Q: A tyrosine stands out on one helical stretch of the target, Plasmid stabilization protein, with a histidine and a methionine as close neighbours. What would a nanobody need in order to hold a patch like that? Here are the two chains, each numbered sequentially from its first residue.
Target: MMAKTLIYQIKAEQDVEQAIDYYREKSKVLGNKFYHELMKSYGNISDHPAIGSNRFAYELNIPNLKTWALTDFPYIIFYIEKAEYIHIYRVLHSSRQIPSWMFES
Starting nanobody: EVKLVESGGGLVQPGGSLRLSCAASGSTSGLDRMGWYRQTPGKQRDLVADISTGGTTYYGDSVKGRFTISRDNTKNTVYLQMNSLKPEDTAVYYCYGMVGLLAMYWGQGTQVTVSS

Here is the predicted structure of the unmutated complex.
Amino acid sequence: MMAKTLIYQIKAEQDVEQAIDYYREKSKVLGNKFYHELMKSYGNISDHPAIGSNRFAYELNIPNLKTWALTDFPYIIFYIEKAEYIHIYRVLHSSRQIPSWMFES
Amino acid sequence: EVKLVESGGGLVQPGGSLRLSCAASGSTSGLDRMGWYRQTPGKQRDLVADISTGGTTYYGDSVKGRFTISRDNTKNTVYLQMNSLKPEDTAVYYCYGMVGLLAMYWGQGTQVTVSS
């Protein structure tokens, strides 16, 4: 099955830029590791979007919301699969208090 | 829409070399990062290497020192020179292209098989 195109919300790109800057300030090695983990996760989401967790869909009352957690970093990618593409909404630090307004247009 | 077409895959013996190419066409304005992932059966895709329009490169640890990524910005084409190939490099190699803050696109993939 062909991997779907990812389309990013502007806030998701801002989330990523902030996270990369944070880790690069700690070290170049850590920044590169975060980038690699993020890119690996994007590849996995593109290829197998249905495998992501629906944990936050119920909690936030957002149907079809899926999440993908980075393995070695406390960040979660929030996305929804559409017919022709996958919409990346946010990339947030793993926090138990993620209010629904963060996903409003 | 960006279309990506890979070429150059094939069968090679351990220690051999291959050169992959990927040409981007369509709405390539803003295409700022291109690169390669690979996937072995039953496993997730791994980032192999990528390169920006400015020439900044990233390599996965398992290929660093053996693979070289390069890019011709006038042709929107990325190349992956793969040297000292190992059986562990056997995978489908997927080209990708990223338009900044907007989108990430994929090619159809090309098979690389390293076997004696």

A: That tyrosine is Tyr35 of the target, beside His36 and Met39. In the starting design, the binder's Asp50 hydrogen-bonds to Tyr35 and its Tyr58 packs there, while binder residues Tyr37, Leu47, Tyr96 and Met98 gather on Met39. Further along, the binder's CDR3 pairs backbone to backbone with target strand residues Leu6 and Tyr8. All structures and outcomes discussed here, whether gains, losses or ties, are computed estimates, not measurements. The starting design is the first reference, and any candidate predicted to do better replaces it.

Q: Take two CDR3 mutations, Gly100Asn and Tyr105Ser. Do they strengthen the binding of the binder to the target?

A: No, binding is predicted to get much weaker, so the reference stays. Gly100 has no steady target contact, while Tyr105 packs on the target's Thr5. With both changes, the binder can no longer be placed reliably. Serine is too small to replace tyrosine's packing, which may contribute, but the pair doesn't show which mutation matters more.

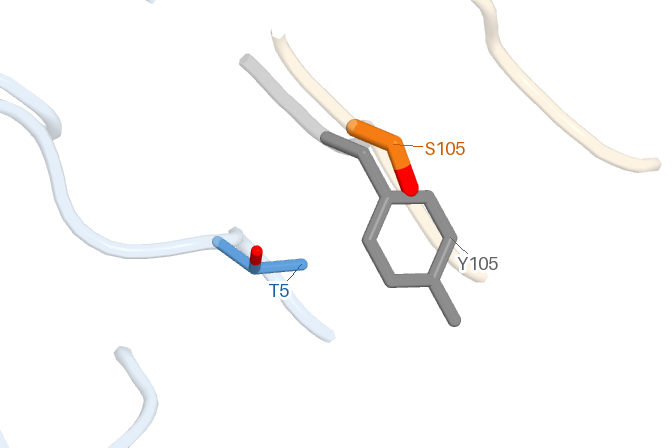
Close-up of Tyr105Ser near target residue Thr5, with the old side chain in gray, the new one in orange and the target in blue. The close-ups each come from a single predicted structure, whose polar contacts are dashed; some don't hold up in repeat predictions, and the text doesn't count them.

Q: Claim: the Asp50Asn, Tyr96Trp candidate and the reference bind the target about equally. True or false?

A: False; the candidate is predicted to bind much worse, and the reference is unchanged. In the reference, Asp50 hydrogen-bonds to the target's Tyr35 and Tyr96 packs on its Met39. The candidate has no dependable predicted pose. Asparagine lacks aspartate's charge and tryptophan is bulkier than tyrosine; either could be the problem.

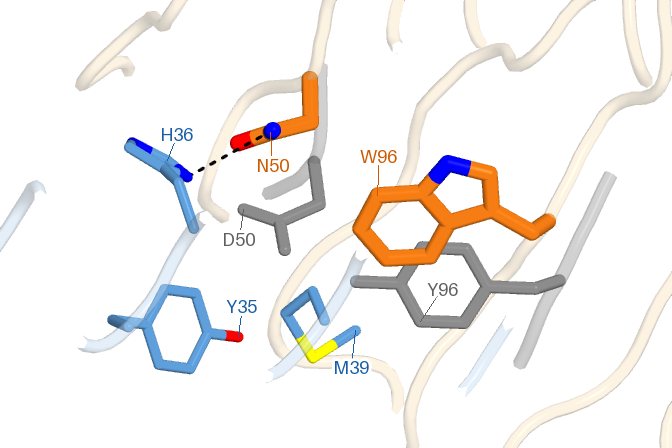
Close-up of Asp50Asn and Tyr96Trp with target residues Tyr35, His36 and Met39.

Q: Pick the right word for the Asp50Trp, Gly100Asn candidate: stronger or weaker?

A: Weaker, and by a large predicted margin; the reference holds. Asp50 again starts with its hydrogen bond to the target's Tyr35, and Gly100 with no steady contact. The predicted placement is again unreliable. Tryptophan swaps a small, charged side chain for a large, mostly nonpolar one, a plausible cause, though Gly100Asn changes too.

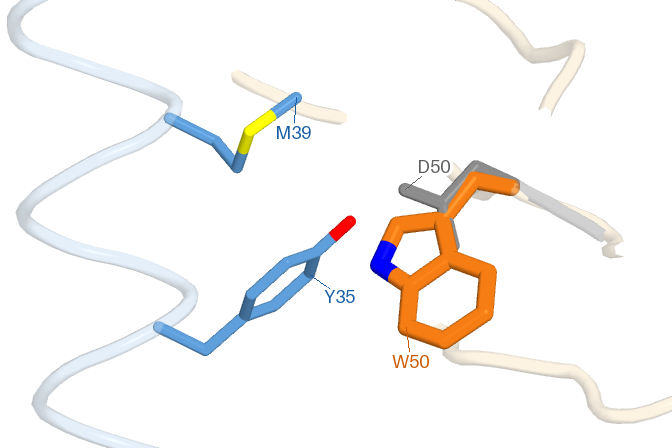
Close-up of Asp50Trp, laid onto the earlier design's pose, with target residues Tyr35 and Met39.

Q: Do Arg33Lys in CDR1 and Leu102Ile in CDR3 strengthen the binding of the binder to the target?

A: Yes, they are predicted to strengthen it greatly, so Lys33 and Ile102 enter the reference. Arg33 makes only slight contact with the target's Tyr35, whereas Lys33 hydrogen-bonds to it. Ile102 keeps the backbone pairing with the target's Tyr8 and adds a hydrogen bond from its own backbone to Glu13. The binder's unchanged Leu47 also comes to pack on Tyr35. The added contacts probably help, but the two mutations can't be ranked.

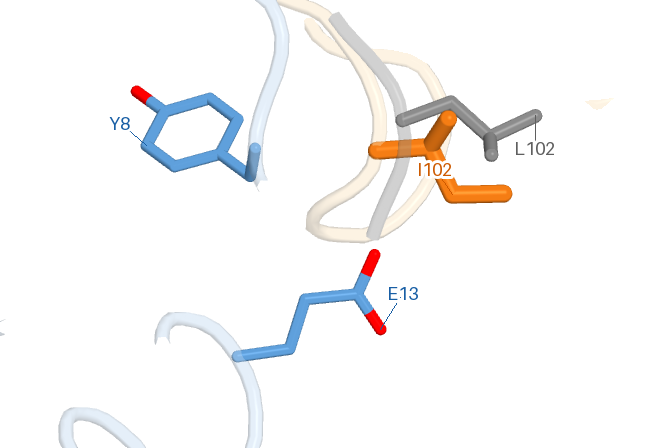
Close-up of Leu102Ile with target residues Tyr8 and Glu13.

Q: Claim: a candidate with Tyr58Ile and the reversal Ile102Leu binds about as well as the new reference. True or false?

A: False; the candidate is predicted to bind worse, and the reference stays. Tyr58 packs on the target's Tyr35 and His36, but Ile58 keeps only Tyr35. Leu102 retains the pairing with Tyr8 and exchanges its backbone hydrogen bond to Glu13 for side-chain packing. Nearby, the binder's Asp46 trades a hydrogen bond to His36 for a salt bridge with Lys40. Losing tyrosine's aromatic ring may weaken the hold on the helix.

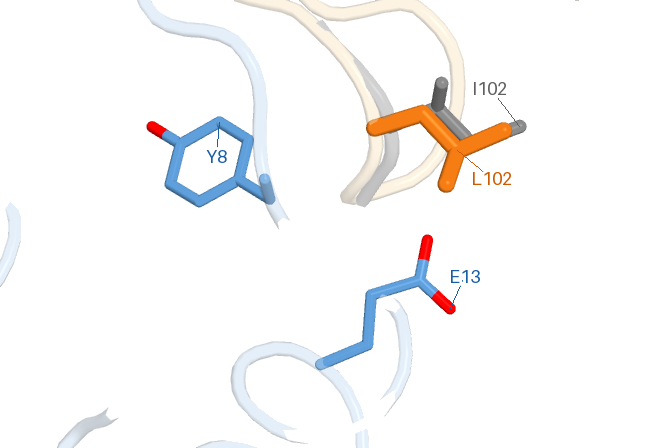
Close-up of Ile102Leu with target residues Tyr8 and Glu13.

Q: Pick the right word for the Asp50Glu, Tyr58Asn candidate: stronger or weaker?

A: Weaker, with a large predicted loss; the reference is kept. Asp50 now both hydrogen-bonds to and packs on the target's Tyr35, while Tyr58 covers Tyr35 and His36. The candidate gives no trustworthy pose. Glutamate keeps the charge but is longer, and asparagine is smaller and not aromatic. Either change could disturb the fit.

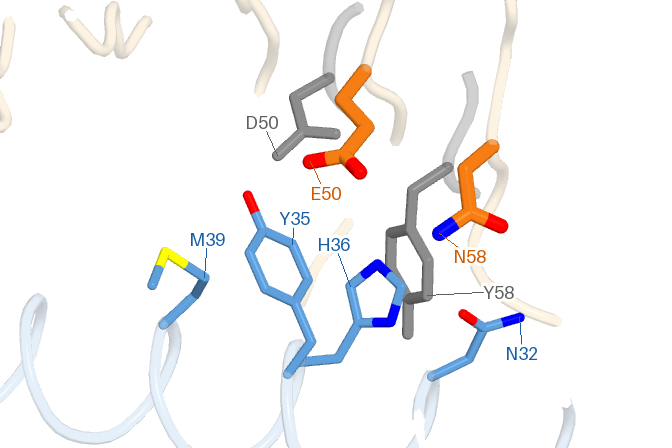
Close-up of Tyr58Asn and Asp50Glu with target residues Asn32, Tyr35, His36 and Met39.

Q: Do Lys33Arg and Met98Arg strengthen the binding of the binder to the target?

A: No, binding is predicted to become much weaker, and the reference doesn't change. Lys33 hydrogen-bonds to the target's Tyr35, and Met98 packs on its Met39. Those contacts can't be confirmed in the candidate, whose placement is uncertain. A charged arginine is a poor match for a methionine-to-methionine contact, which may explain some of the loss.

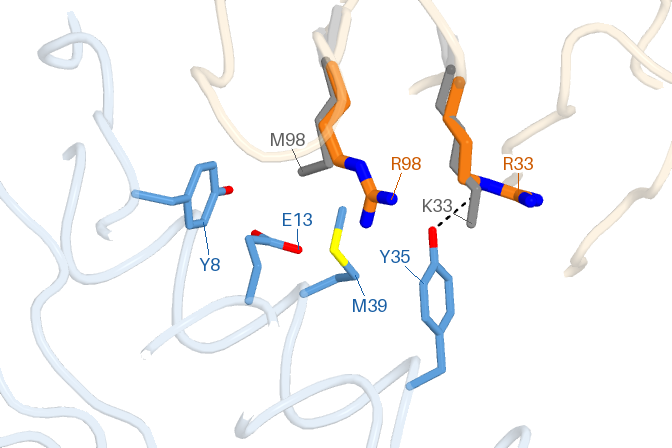
Close-up of Met98Arg and Lys33Arg with target residues Tyr8, Glu13, Tyr35 and Met39.

Q: Claim: the Gly100Lys, Leu101Arg candidate and the reference bind the target about equally. True or false?

A: False; the candidate is predicted to bind better, so Lys100 and Arg101 join the reference. Leu101 packs on the target's Glu13 and Glu17. Arg101 still packs on Glu13, adds a backbone hydrogen bond to it, and forms a salt bridge with Glu17. Lys100 only grazes the two glutamates, and the binder's Met98 gains packing on Tyr8. Positive charge facing acidic residues is a likely reason, though the mutations arrive together.

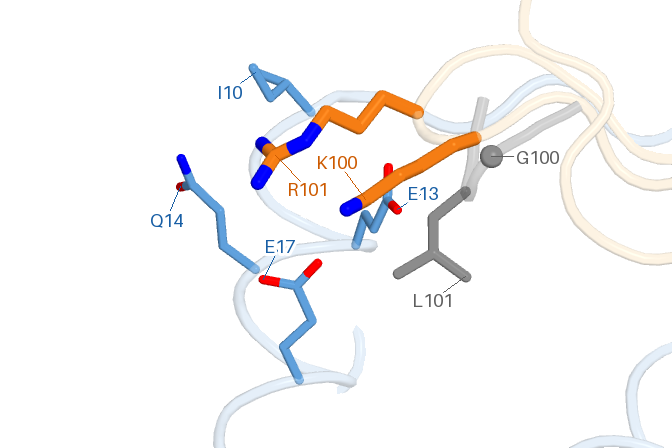
Close-up of Leu101Arg and Gly100Lys with target residues Ile10, Glu13, Gln14 and Glu17.

Q: Pick the right word for the Tyr58Ser, Ile102Met candidate: stronger or weaker?

A: Weaker, by prediction, so the reference remains. Tyr58 packs on the target's Tyr35 and His36 and hydrogen-bonds to His36. Ser58 saves the hydrogen bond but loses the packing, while Met102 preserves the backbone pairing with Tyr8. The binder's Asp46 also gives up its contacts with His36 and its packing on Lys40 for a salt bridge with Lys40. Serine's small size probably leaves the helix less well covered.

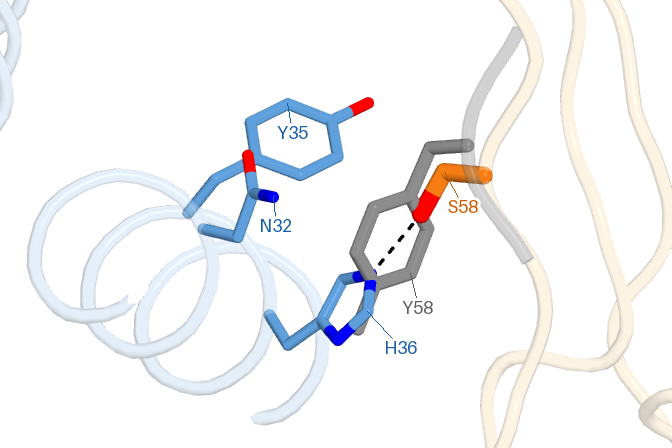
Close-up of Tyr58Ser with target residues Asn32, Tyr35 and His36.

Q: Do Lys33Arg and Ile102Leu, which restore two starting residues, strengthen the binding of the binder to the target?

A: No, binding is predicted to stay about the same, and the reference keeps Lys33 and Ile102. Arg33 now makes the hydrogen bond to the target's Tyr35 that Lys33 makes, and Leu102 keeps the backbone pairing with Tyr8. Similar chemistry on both sides fits the tie. It also suggests that the earlier gain from the opposite changes depended on the rest of the design.

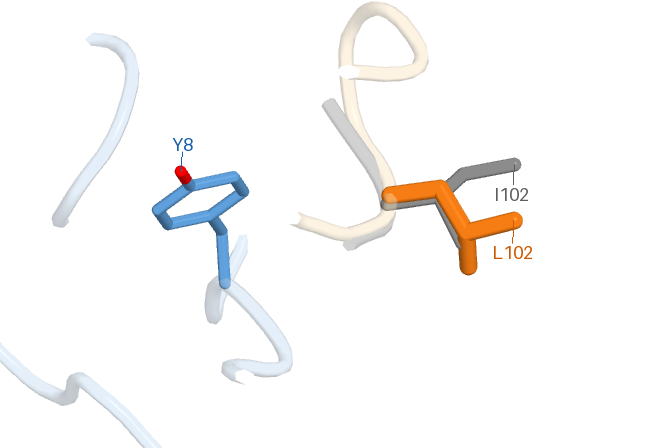
Close-up of Ile102Leu with target residue Tyr8.

Q: Claim: the Lys33Arg, Met104Arg candidate and the reference bind the target about equally. True or false?

A: False; the candidate is predicted to bind far worse, and the reference stands. Met104 pairs through its backbone with the target's Leu6 and packs on Leu6, Tyr8 and Tyr42. With Arg104, the pose is no longer reliable. Lys33Arg was tolerated alongside Ile102Leu, so suspicion falls on putting a charge into this largely nonpolar, aromatic site, although Met104Arg isn't tested alone.

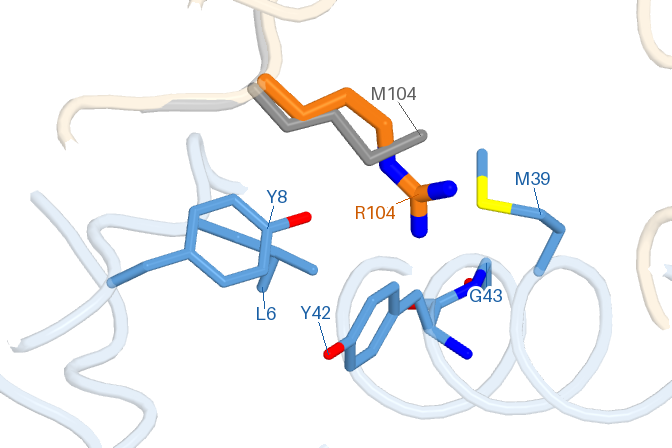
Close-up of Met104Arg with target residues Leu6, Tyr8, Met39, Tyr42 and Gly43.

Q: Pick the right word for the Tyr96Asn, Arg101Gly candidate: stronger or weaker?

A: Weaker, and predicted to be much so; the reference is retained. Asn96 loses Tyr96's packing on the target's Met39. Gly101 loses the salt bridge with Glu17 and the firm hold on Glu13, leaving only light contact with Glu13 and Tyr8. The binder's Trp106 also loses a hydrogen bond to the backbone of Lys4, while Lys33 gains packing on Tyr35. Two smaller side chains probably leave too little contact, but their shares are unknown.

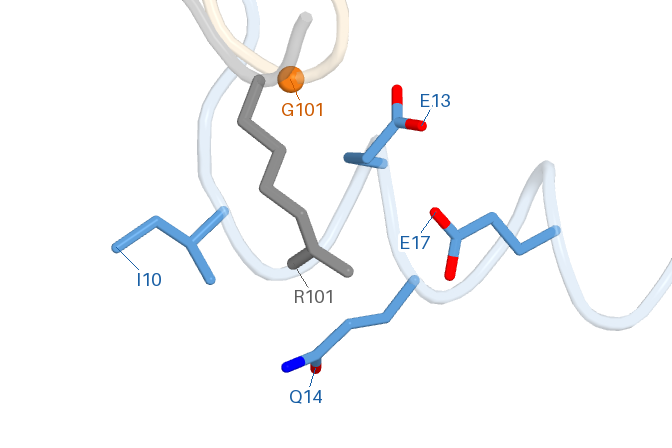
Close-up of Arg101Gly with target residues Ile10, Glu13, Gln14 and Glu17.

Q: Do Asp50Gly and Tyr58Phe strengthen the binding of the binder to the target?

A: No, binding is predicted to get much weaker, so the reference stays. Gly50 loses Asp50's hydrogen bond to and packing on the target's Tyr35. Phe58 still packs on Tyr35 but loses both its packing on His36 and its hydrogen bond there. Lys33 replaces its hydrogen bond to Tyr35 with packing, and Asp46 loses its contacts with His36 and Lys40; Leu47 gains packing on His36. The missing polar groups at 50 and 58 likely matter, in unknown proportion.

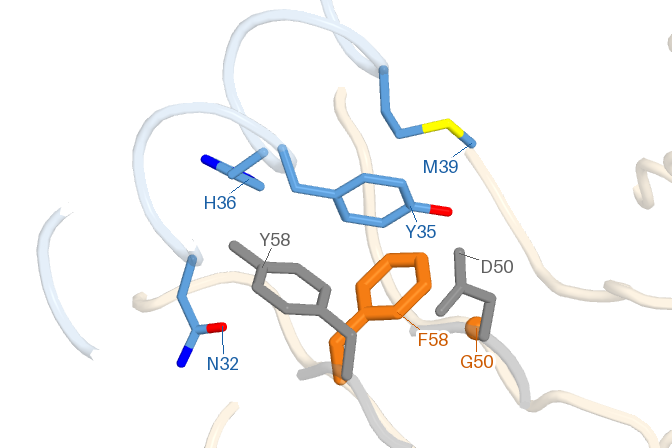
Close-up of Tyr58Phe and Asp50Gly with target residues Asn32, Tyr35, His36 and Met39.

Q: Claim: the Asp50Glu, Met104Glu candidate and the reference bind the target about equally. True or false?

A: False; the candidate is predicted to bind much worse, with no change of reference. Asp50 serves the target's Tyr35, and Met104 sits against Leu6, Tyr8 and Tyr42. Neither set of contacts can be read from the candidate's uncertain pose. A negative charge at 104 suits those neighbours poorly, which may contribute alongside the longer side chain at 50.

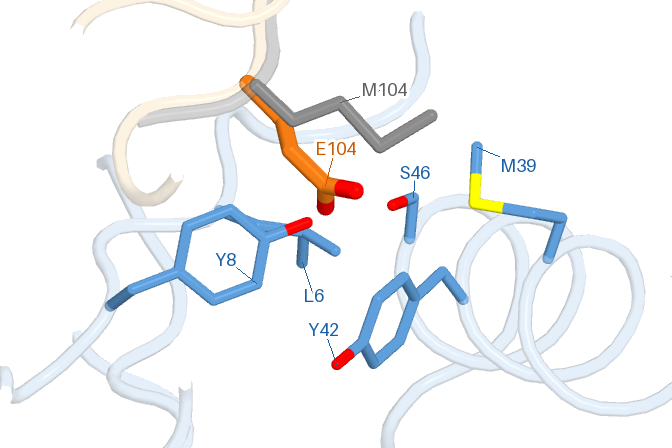
Close-up of Met104Glu, laid onto the earlier design's pose, with target residues Leu6, Tyr8, Met39, Tyr42 and Ser46.

Q: Pick the right word for the Met98Leu, Arg101His candidate: stronger, weaker or neither?

A: Neither; the two are predicted to be about equal, and the reference keeps Met98 and Arg101. Leu98 loses the packing on the target's Met39 and touches Tyr8 only lightly. His101 loses the salt bridge with Glu17 but gains a side-chain hydrogen bond to Glu13, keeping its packing and backbone hydrogen bond there. That gain may offset some losses, but the contacts don't fully explain the tie.

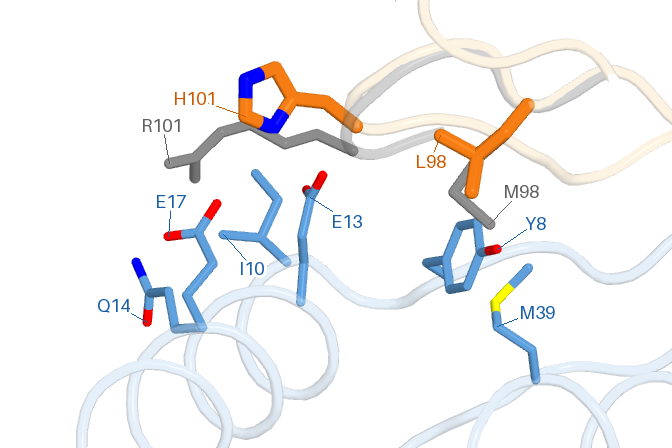
Close-up of Arg101His and Met98Leu with target residues Tyr8, Ile10, Glu13, Gln14, Glu17 and Met39.

Q: Do Arg101Phe and Ile102Phe strengthen the binding of the binder to the target?

A: Yes, they are predicted to strengthen it, and both phenylalanines enter the reference. Phe101 gives up the salt bridge with the target's Glu17, yet packs on Ile10, Glu13 and Glu17 and keeps the backbone hydrogen bond to Glu13. Phe102 adds packing on Ile7 and keeps the pairing with Tyr8. Larger nonpolar surfaces beside two isoleucines are a likely reason, with the credit shared.

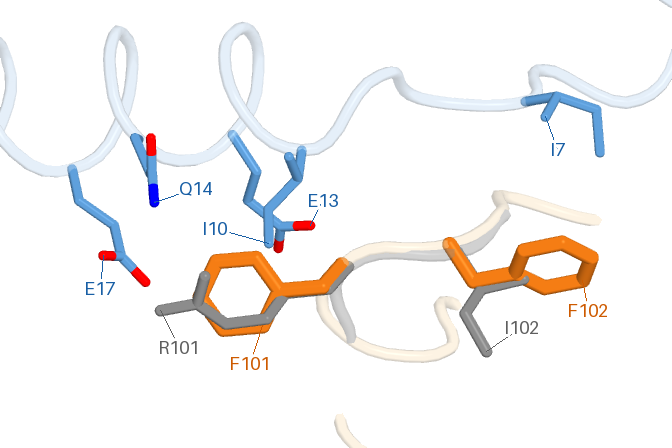
Close-up of Arg101Phe and Ile102Phe with target residues Ile7, Ile10, Glu13, Gln14 and Glu17.

Q: Which design finishes as the overall best?

A: The last reference does, carrying Arg33Lys, Gly100Lys, Leu101Phe and Leu102Phe relative to the start. It is predicted to bind far better than the starting design.
Final nanobody: EVKLVESGGGLVQPGGSLRLSCAASGSTSGLDKMGWYRQTPGKQRDLVADISTGGTTYYGDSVKGRFTISRDNTKNTVYLQMNSLKPEDTAVYYCYGMVKFFAMYWGQGTQVTVSS

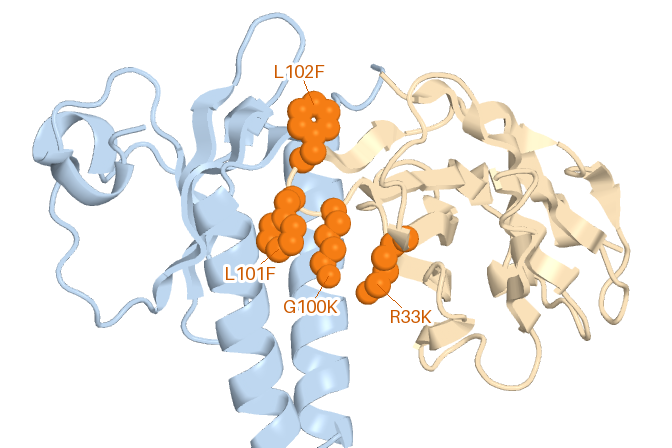
The whole final complex, with the target in pale blue, the binder in pale orange, and the side chains that differ from the start as orange spheres.

Q: So what does this target want from a binder?

A: Around the target's Tyr35 and His36, the predictions favor aspartate at binder position 50 and tyrosine at 58. Every replacement tried at either position came out weaker, though always in a pair. Position 33 accepts lysine or arginine in the later designs, each able to hydrogen-bond to Tyr35.

Against the target's Met39, they favor keeping Tyr96; tryptophan and asparagine there both appeared in much weaker pairs. Position 98 suits a nonpolar side chain: methionine stays, leucine was tolerated in its pair, and arginine appeared in a much weaker one. At 104, methionine fits among Leu6, Tyr8 and Tyr42, and the predictions advise against charge of either sign.

Position 101 can work through charge or polarity toward Glu13 and Glu17, or through an aromatic ring that also reaches Ile10; glycine offers little. Position 102 needs its backbone pairing with Tyr8, and a large nonpolar side chain such as phenylalanine can add contact with Ile7. Evidence at 100 and 105 is thinner: lysine at 100 came with a gain but touches little, and serine at 105 came with a large loss. Framework contacts such as Arg45 with the target's Asp47 were never varied, so keeping them is the cautious choice.